The target is RusA, a crossover junction endodeoxyribonuclease, an enzyme that resolves Holliday junctions in DNA. The site in question is a charged helical surface with a tryptophan near one end, followed by an arginine-rich loop.

Target sequence: MEEIILELPFPPSVNTYWRHVGNKTLISEKGRKYASEVAWLVRRSRRFPANKKAKIVIEVYPPDKRKRDVDNLLKAPLDALVKAGVLVDDGIIDDLHIIRFPSIKGGKLVVYISELKICCSTISNKS

The starting design is a 64-residue minibinder: SNEVVLQLYDDDGILRTFRFPKEDVKDPRLHKFLRDFFDAEKVYVDDNGNLVIIKDGVEYIIPV

A model of the two together, with the target as the first chain:
Amino acid sequence: MEEIILELPFPPSVNTYWRHVGNKTLISEKGRKYASEVAWLVRRSRRFPANKKAKIVIEVYPPDKRKRDVDNLLKAPLDALVKAGVLVDDGIIDDLHIIRFPSIKGGKLVVYISELKICCSTISNKS
Amino acid sequence: SNEVVLQLYDDDGILRTFRFPKEDVKDPRLHKFLRDFFDAEKVYVDDNGNLVIIKDGVEYIIPV
């Protein structure tokens, strides 16, 4: 299938996206706003097939030069894409890459979603 | 042009600019996004076809 490419807003960190109330973890106000914006931005996107495994590459363009742990930027966009219906569940993701790029004003993510293929009988050393 | 330009200050005092096609003005997903993003009481299209946002009791009319 053709690759799905989405440009998303720079996300809140996982610690900001969720909030804890007693024994429960709930989406925060910032998380709800982020998820709602993502749902609007991807409203015309295809859904990734529910019966296939996904490879996802996330390119991170931070809004500034502050140090950030890139893994803390994963949960918000993935949760938002599930809520928006682009992914049926994050459990179909078998191959996940996140890559930090130089900062840009306002920040952004670029998300690539493709079918994970059991590919290629050839494993070669390219040297 | 066939595009609407929305400019409104958010709760942190930052001027936010959103652009979307005129054909999307009546889309309920746009209205939900704008209500959520700005913490607005209401978002709707008036009799003149303009997008209206009610926030903190103030009416903002966005020309379409």

On the target, the helical part of the site presents K30, R32, K33, S36, E37, A39 and W40, and the loop adds R43 and R44. Every structure here is a model, and each verdict on binding comes from calculation rather than experiment. Mutations are always in the binder. The starting design, which has no reliably predicted position on the target, is the running best at the outset.

The first variant combines L30→W, D36→H and F37→E, and it ranks lower than the start. It enlarges a leucine and adds a charge in place of a phenylalanine on the binder's first helix, while removing an acid from that helix. Neither design docks convincingly, so no contact explains the difference.

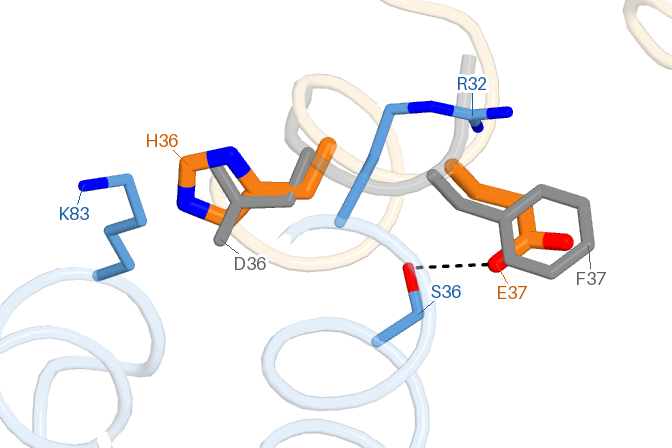
D36→H and F37→E near target R32, S36 and K83, with the old binder laid onto the new pose, old side chains in gray, new ones in orange and target residues in blue. The close-ups each come from a single predicted structure, whose polar contacts are dashed; the discussion ignores those that don't recur across predictions.

D11→E, F18→Q and F33→Y together are predicted to be deleterious. The loop acid grows by one carbon, a ring on the second strand becomes an amide, and the helix phenylalanine gains a hydroxyl. The pose remains uncertain, and the three effects cannot be separated.

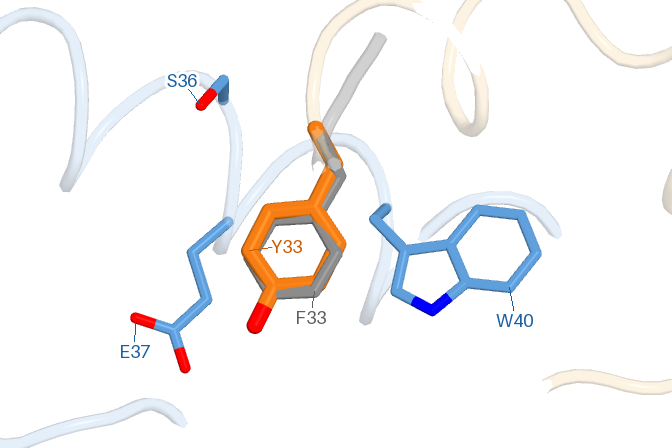
F33→Y with target S36, E37 and W40.

A variant carrying K32→I, F33→W, D36→T and F37→M scores below the start. It strips two charges from the helix and leaves it more hydrophobic, but this greasier surface does not give the binder a defined place on the target.

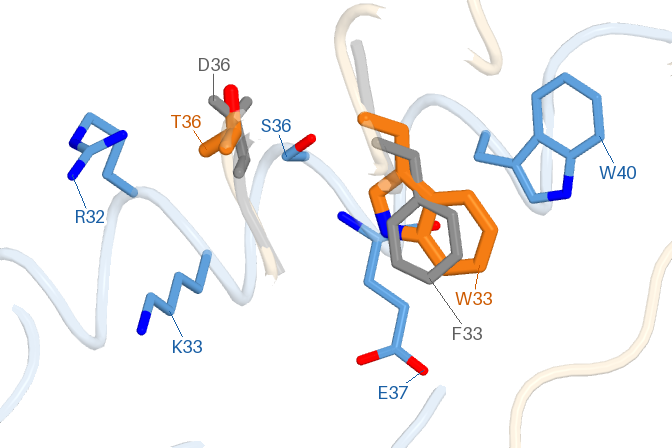
F33→W and D36→T with target R32, K33, S36, E37 and W40.

The combination of Y9→K, D24→E and R29→E is predicted to be neutral. It does yield a pose that can be read: the binder's E24, in a loop, forms salt bridges with target R43 and R44, its E29 grazes target W40, and its K9 makes no lasting contact. An acid is a natural partner for those arginines, but the pairing brings no net gain here, and the start remains the running best.

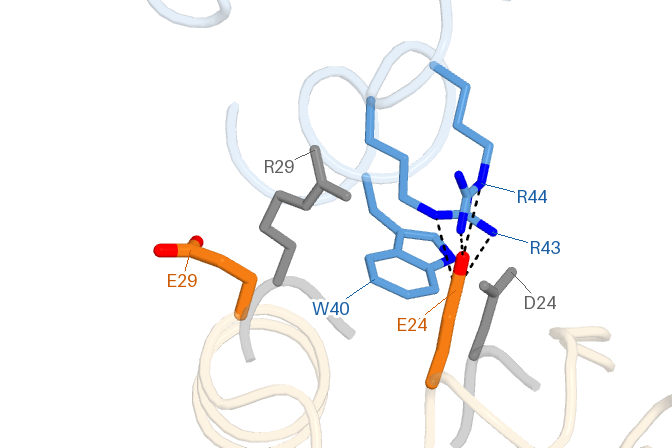
D24→E and R29→E with target W40, R43 and R44.

F33→K, on its own, is predicted to diminish binding. With no dependable pose before or after, I can only infer that this helix position is better served by a nonpolar ring than by a flexible, charged chain.

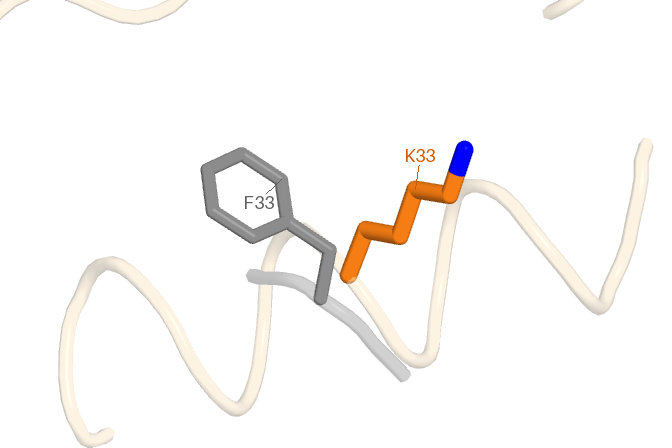
F33→K, with the old binder laid onto the new pose and no target residue near enough to draw.

The next variant has F18→E, D24→Y, R29→K and F37→H, and it ranks lower. Two phenylalanines become more polar, the loop loses an acid, and position 29 stays positive. The binder is still not placed with any certainty, so none of these can be singled out.

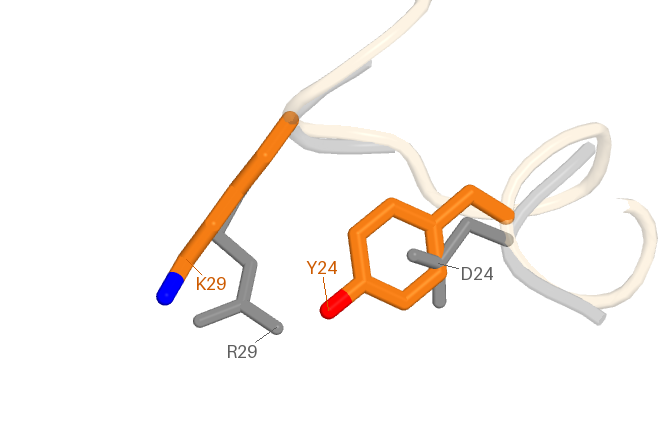
D24→Y and R29→K, with the old binder laid onto the new pose and no target residue within drawing range.

Pairing L30→Q with K32→R is predicted to be deleterious. The arginine preserves a charge, whereas the glutamine makes a hydrophobic helix position polar. The latter is the bigger chemical change, though there are no trustworthy contacts to tie it to the result.

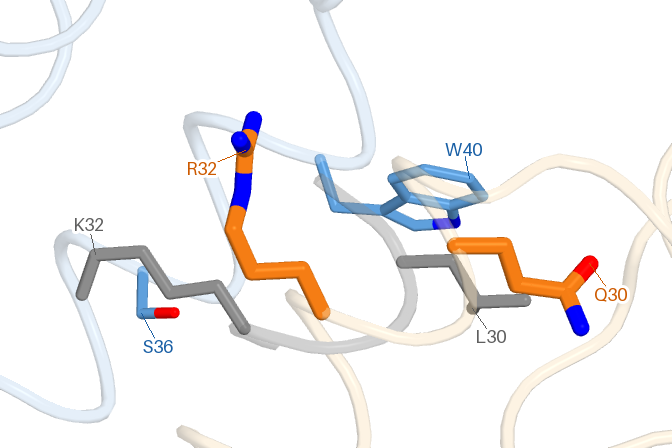
L30→Q and K32→R with target S36 and W40.

With D24→E, R29→Y and K32→Y, the design scores below the start. The same glutamate reached the target's arginines in the neutral variant, but alongside two helix tyrosines it comes with no clear pose. Evidently E24 is not enough to anchor the binder.

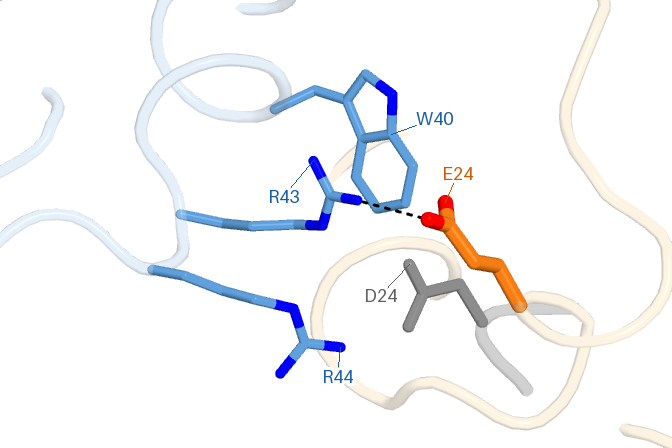
D24→E with target W40, R43 and R44.

The single mutation L30→S ranks lower. Serine offers much less nonpolar surface than leucine and is a poorer helix former. Either could matter, and the unresolved docking does not say which.

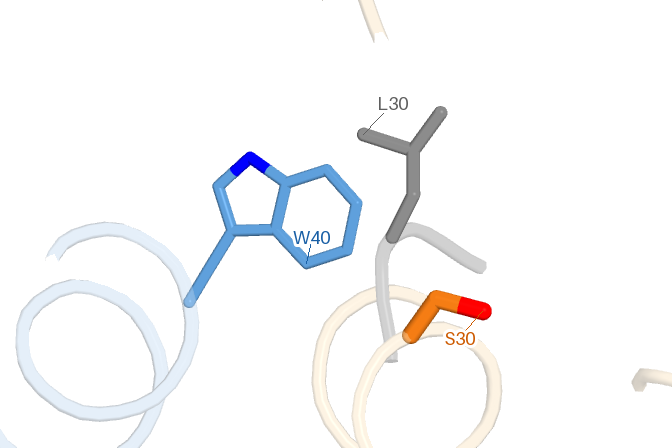
L30→S with target W40.

R29→F with L30→F is predicted to diminish binding. Putting adjacent aromatic rings on the helix leaves the pose unsettled. Every variant that has replaced binder L30 so far has done worse, whether the substitute was larger or smaller, although only the serine was tested alone.

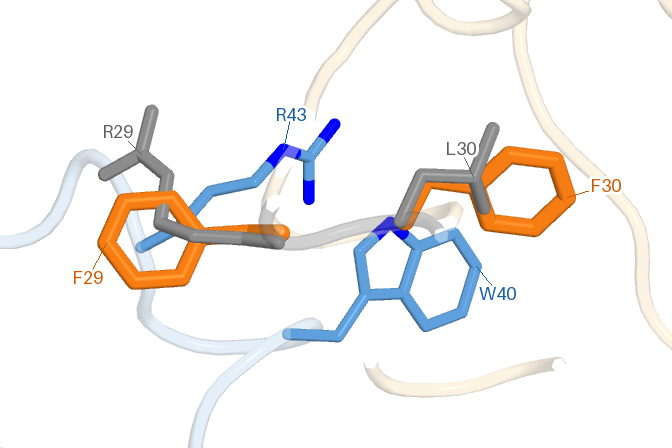
R29→F and L30→F with target W40 and R43.

I14→N and I54→V, on the binder's second and fourth strands, are predicted to be beneficial, and this variant becomes the running best. Neither new residue keeps any contact with the target, so the gain is presumably indirect, perhaps through how the sheet supports the rest of the binder.

There is now a well-defined interface. The binder's D24 lies against target W40 and forms salt bridges with target R43 and R44, while its R29 and L30 also rest on that tryptophan. Toward the other end of the site, binder D12 pairs with target K30, and binder D11 with target K33.

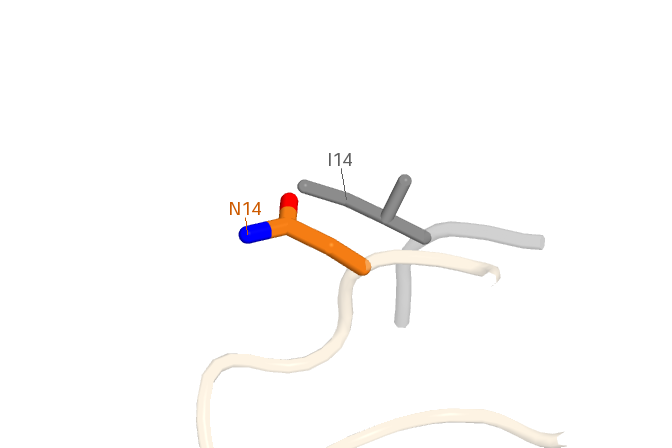
I14→N, with no target residue close enough to draw.

F37→N scores below the new running best. The phenylalanine only brushes target K33 and E37, yet with asparagine the pose is no longer reliable. Such light contact hardly explains the loss. The ring may help hold the binder's own helix in place, a job that suits a small polar side chain poorly.

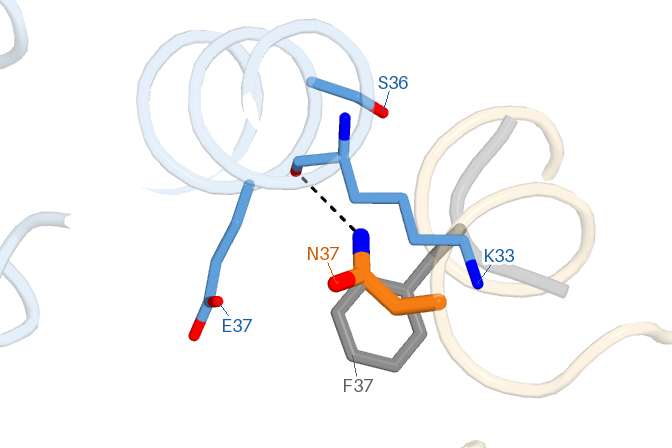
F37→N with target K33, S36 and E37.

Together, E23→D, D24→N, L30→E and F37→Y rank far lower. Binder E23 had no persistent contact and F37 only a marginal one, but D24 and L30 sat directly on target W40. Asparagine keeps the shape of D24 without the charge that paired with target R43 and R44, and glutamate puts a charge where leucine met the indole ring. Both are plausible reasons why the defined pose disappears, though neither is isolated.

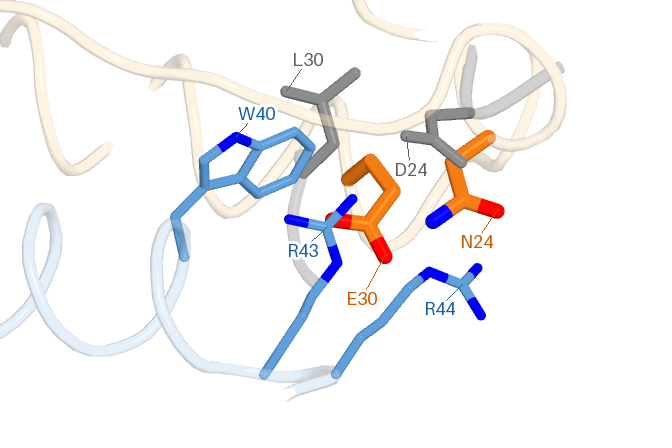
D24→N and L30→E with target W40, R43 and R44.

D12→T is predicted to be deleterious. The loop aspartate formed a salt bridge with target K30, which threonine cannot do, and the docking becomes uncertain. The lost charge pair may be responsible, or the β-branched residue may disturb the shape of the loop.

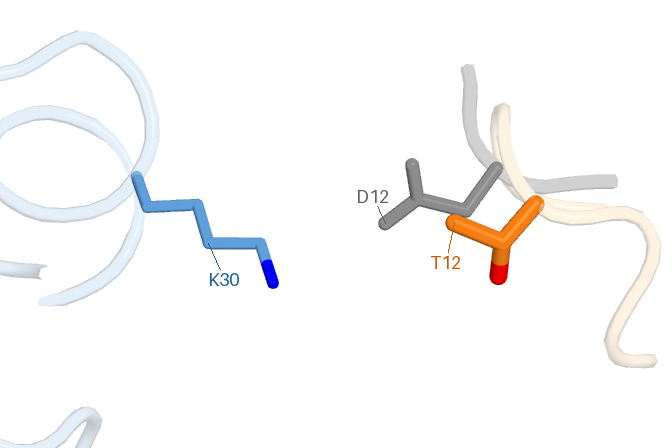
D12→T with target K30.

The set R29→I, K32→Q and D39→R is predicted to boost binding, and it takes over as the running best. The binder's R29 lay against target W40 and R43, a positive side chain beside another. Its replacement, I29, nestles against target A39 and W40, which looks a better match for that nonpolar patch. Binder Q32 skims target S36 just as the lysine did.

Position 39 is a trade. The aspartate paired with target R32 and K33 but sat near the like-charged target E29, whereas the arginine pairs with that glutamate and sits near the like-charged target K33. Elsewhere, binder F20 now meets target W40, binder E23 pairs with target R44, and binder D36 leans on target K33. Binder D11 loses both its bridge to target K33 and its unfavorable approach to target E29. The bridge from binder D12 to target K30 also goes, so it is dispensable in this setting. No single mutation can claim the gain.

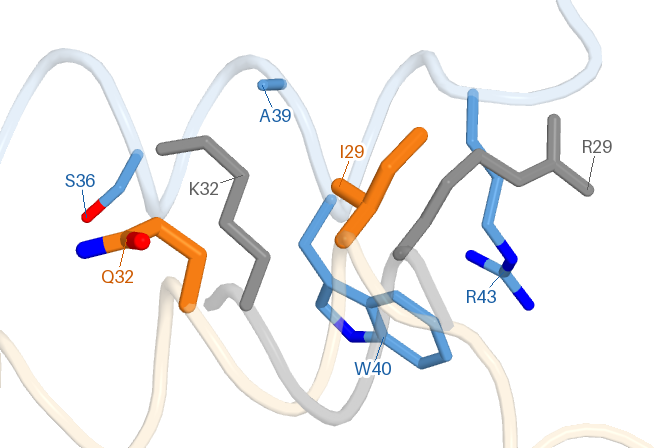
R29→I and K32→Q with target S36, A39, W40 and R43.

A variant with D36→E, F37→L, R39→G and Y60→I scores above that design and is carried forward. The binder's D36 lay against target K33 and S36, hydrogen bonding to the serine. The longer E36 gives up that hydrogen bond but keeps the packing and extends it to target R32, with which it forms a salt bridge. Binder G39 makes no stable contact, shedding both the bridge to target E29 and the likely repulsion from target K33.

Binder L37 touches target K33 as lightly as the phenylalanine did, suggesting that this position can do without a ring if it stays hydrophobic. On the fifth strand, position 60 is out of contact before and after. Binder R16 gains a salt bridge to target E37, while binder E23 loses its own to target R44. The reach of E36 is an attractive explanation, but the mutations arrive together.

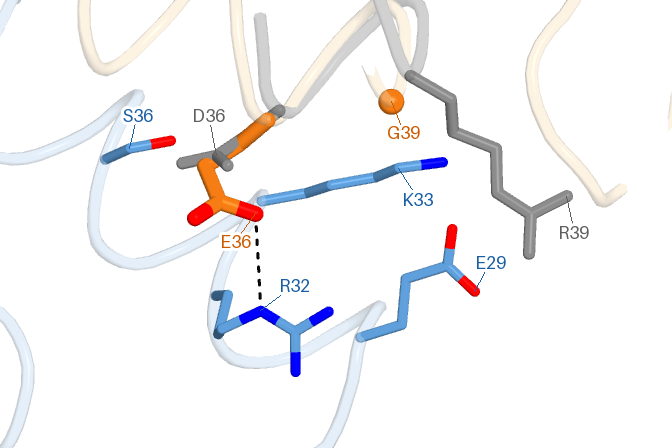
D36→E and R39→G with target E29, R32, K33 and S36.

D24→Q, L30→V, Q32→N and F33→Q are predicted to be strongly deleterious. In the running best, binder F33 spreads across target S36, E37 and W40, binder L30 adjoins the same tryptophan, and binder D24 links it to target R43 and R44. This variant makes the first polar, shortens the second and neutralizes the third, and no credible pose survives. Binder Q32 only grazed target S36, so I suspect the combined changes around the tryptophan.

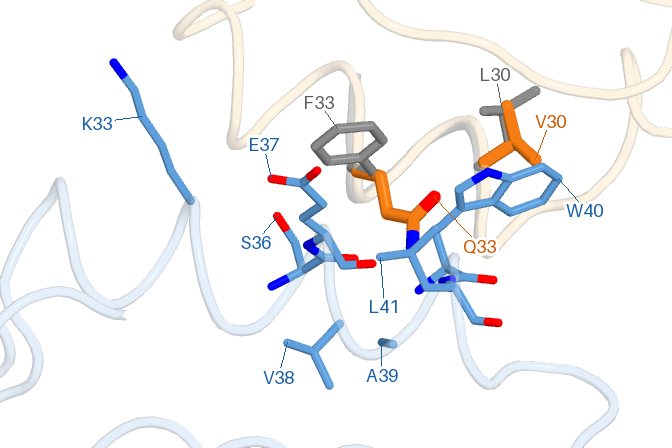
F33→Q and L30→V, with the variant laid onto the earlier design's pose, beside target K33, S36, E37, V38, A39, W40 and L41.

L8→K ranks higher and becomes the running best. This position lies on the binder's first strand, and neither leucine nor lysine holds a contact with the target. The improvement belongs to this one mutation, but the interface does not explain it.

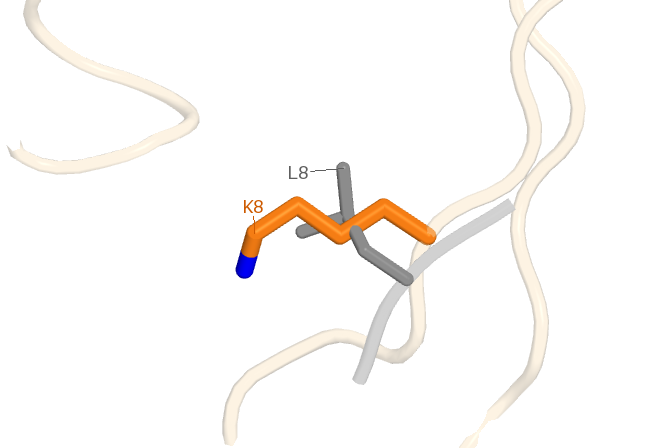
L8→K, with no target residue lying close enough to draw.

F33→T with E36→N scores far below the running best. Threonine is too small to cover target S36, E37 and W40 as the phenylalanine did. Asparagine is shorter than glutamate and lacks the charge for a salt bridge to target R32. The model can no longer place the binder with assurance, and either change, or both, could be the cause.

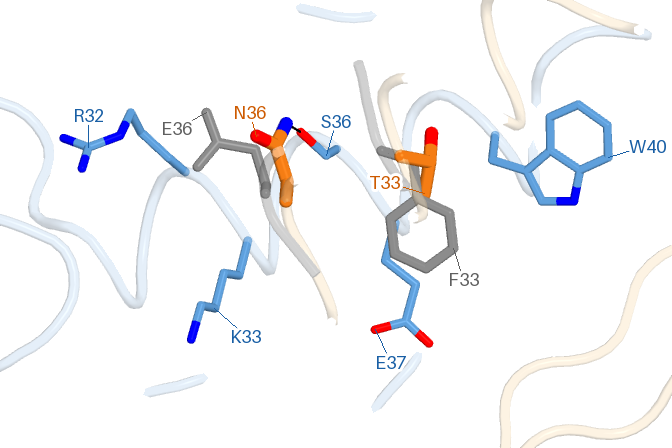
E36→N and F33→T with target R32, K33, S36, E37 and W40.

The overall best is therefore the design that emerged from L8→K. It ranks far higher than the start and has a confidently predicted interface. Relative to the start, it carries L8→K, I14→N, R29→I, K32→Q, D36→E, F37→L, D39→G, I54→V and Y60→I.

Final sequence: SNEVVLQKYDDDGNLRTFRFPKEDVKDPILHQFLRELFGAEKVYVDDNGNLVIVKDGVEIIIPV

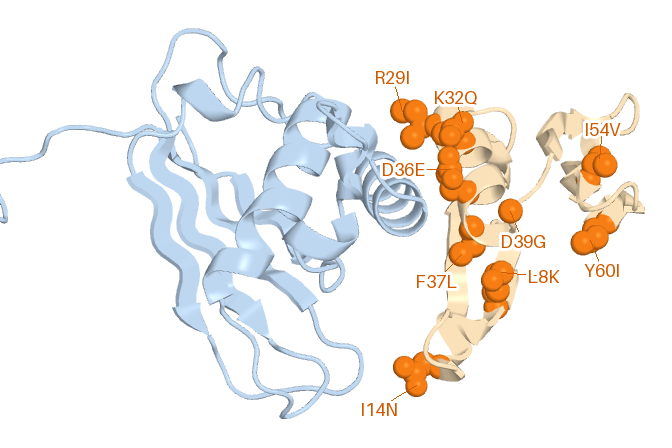
The whole final complex, with the target in pale blue, the binder in pale orange and side chains that differ from the start as orange spheres.

What the predictions favor against this target is a largely hydrophobic collar around its W40, flanked by complementary charges. The binder's F20, I29, L30 and F33 supply the nonpolar surface, with its D24 and D27 also lying against the tryptophan. Position 29 does well as an aliphatic residue that reaches target A39. Leucine at 30 and phenylalanine at 33 are best kept, since every variant replacing them ranks lower, even those with larger rings, though most carry other mutations too.

Around this center, the models favor an acid at binder 24 for target R43 and R44, and a glutamate at binder 36 to lie along target K33 and S36 and pair with target R32. Binder D11, which again bridges to target K33 in the final model, and binder R16, which pairs with target E37, complete the charge pattern. At the edge, leucine or phenylalanine suits binder 37, and binder 39 needs no charge. The changes to avoid are small or polar side chains at binder 30 and 33, asparagine at 37, threonine at 12 and, on less direct evidence, loss of the acids at 24 and 36. Positions away from the target also deserve attention, because some of the predicted gains come from strand residues that make no steady contact with it.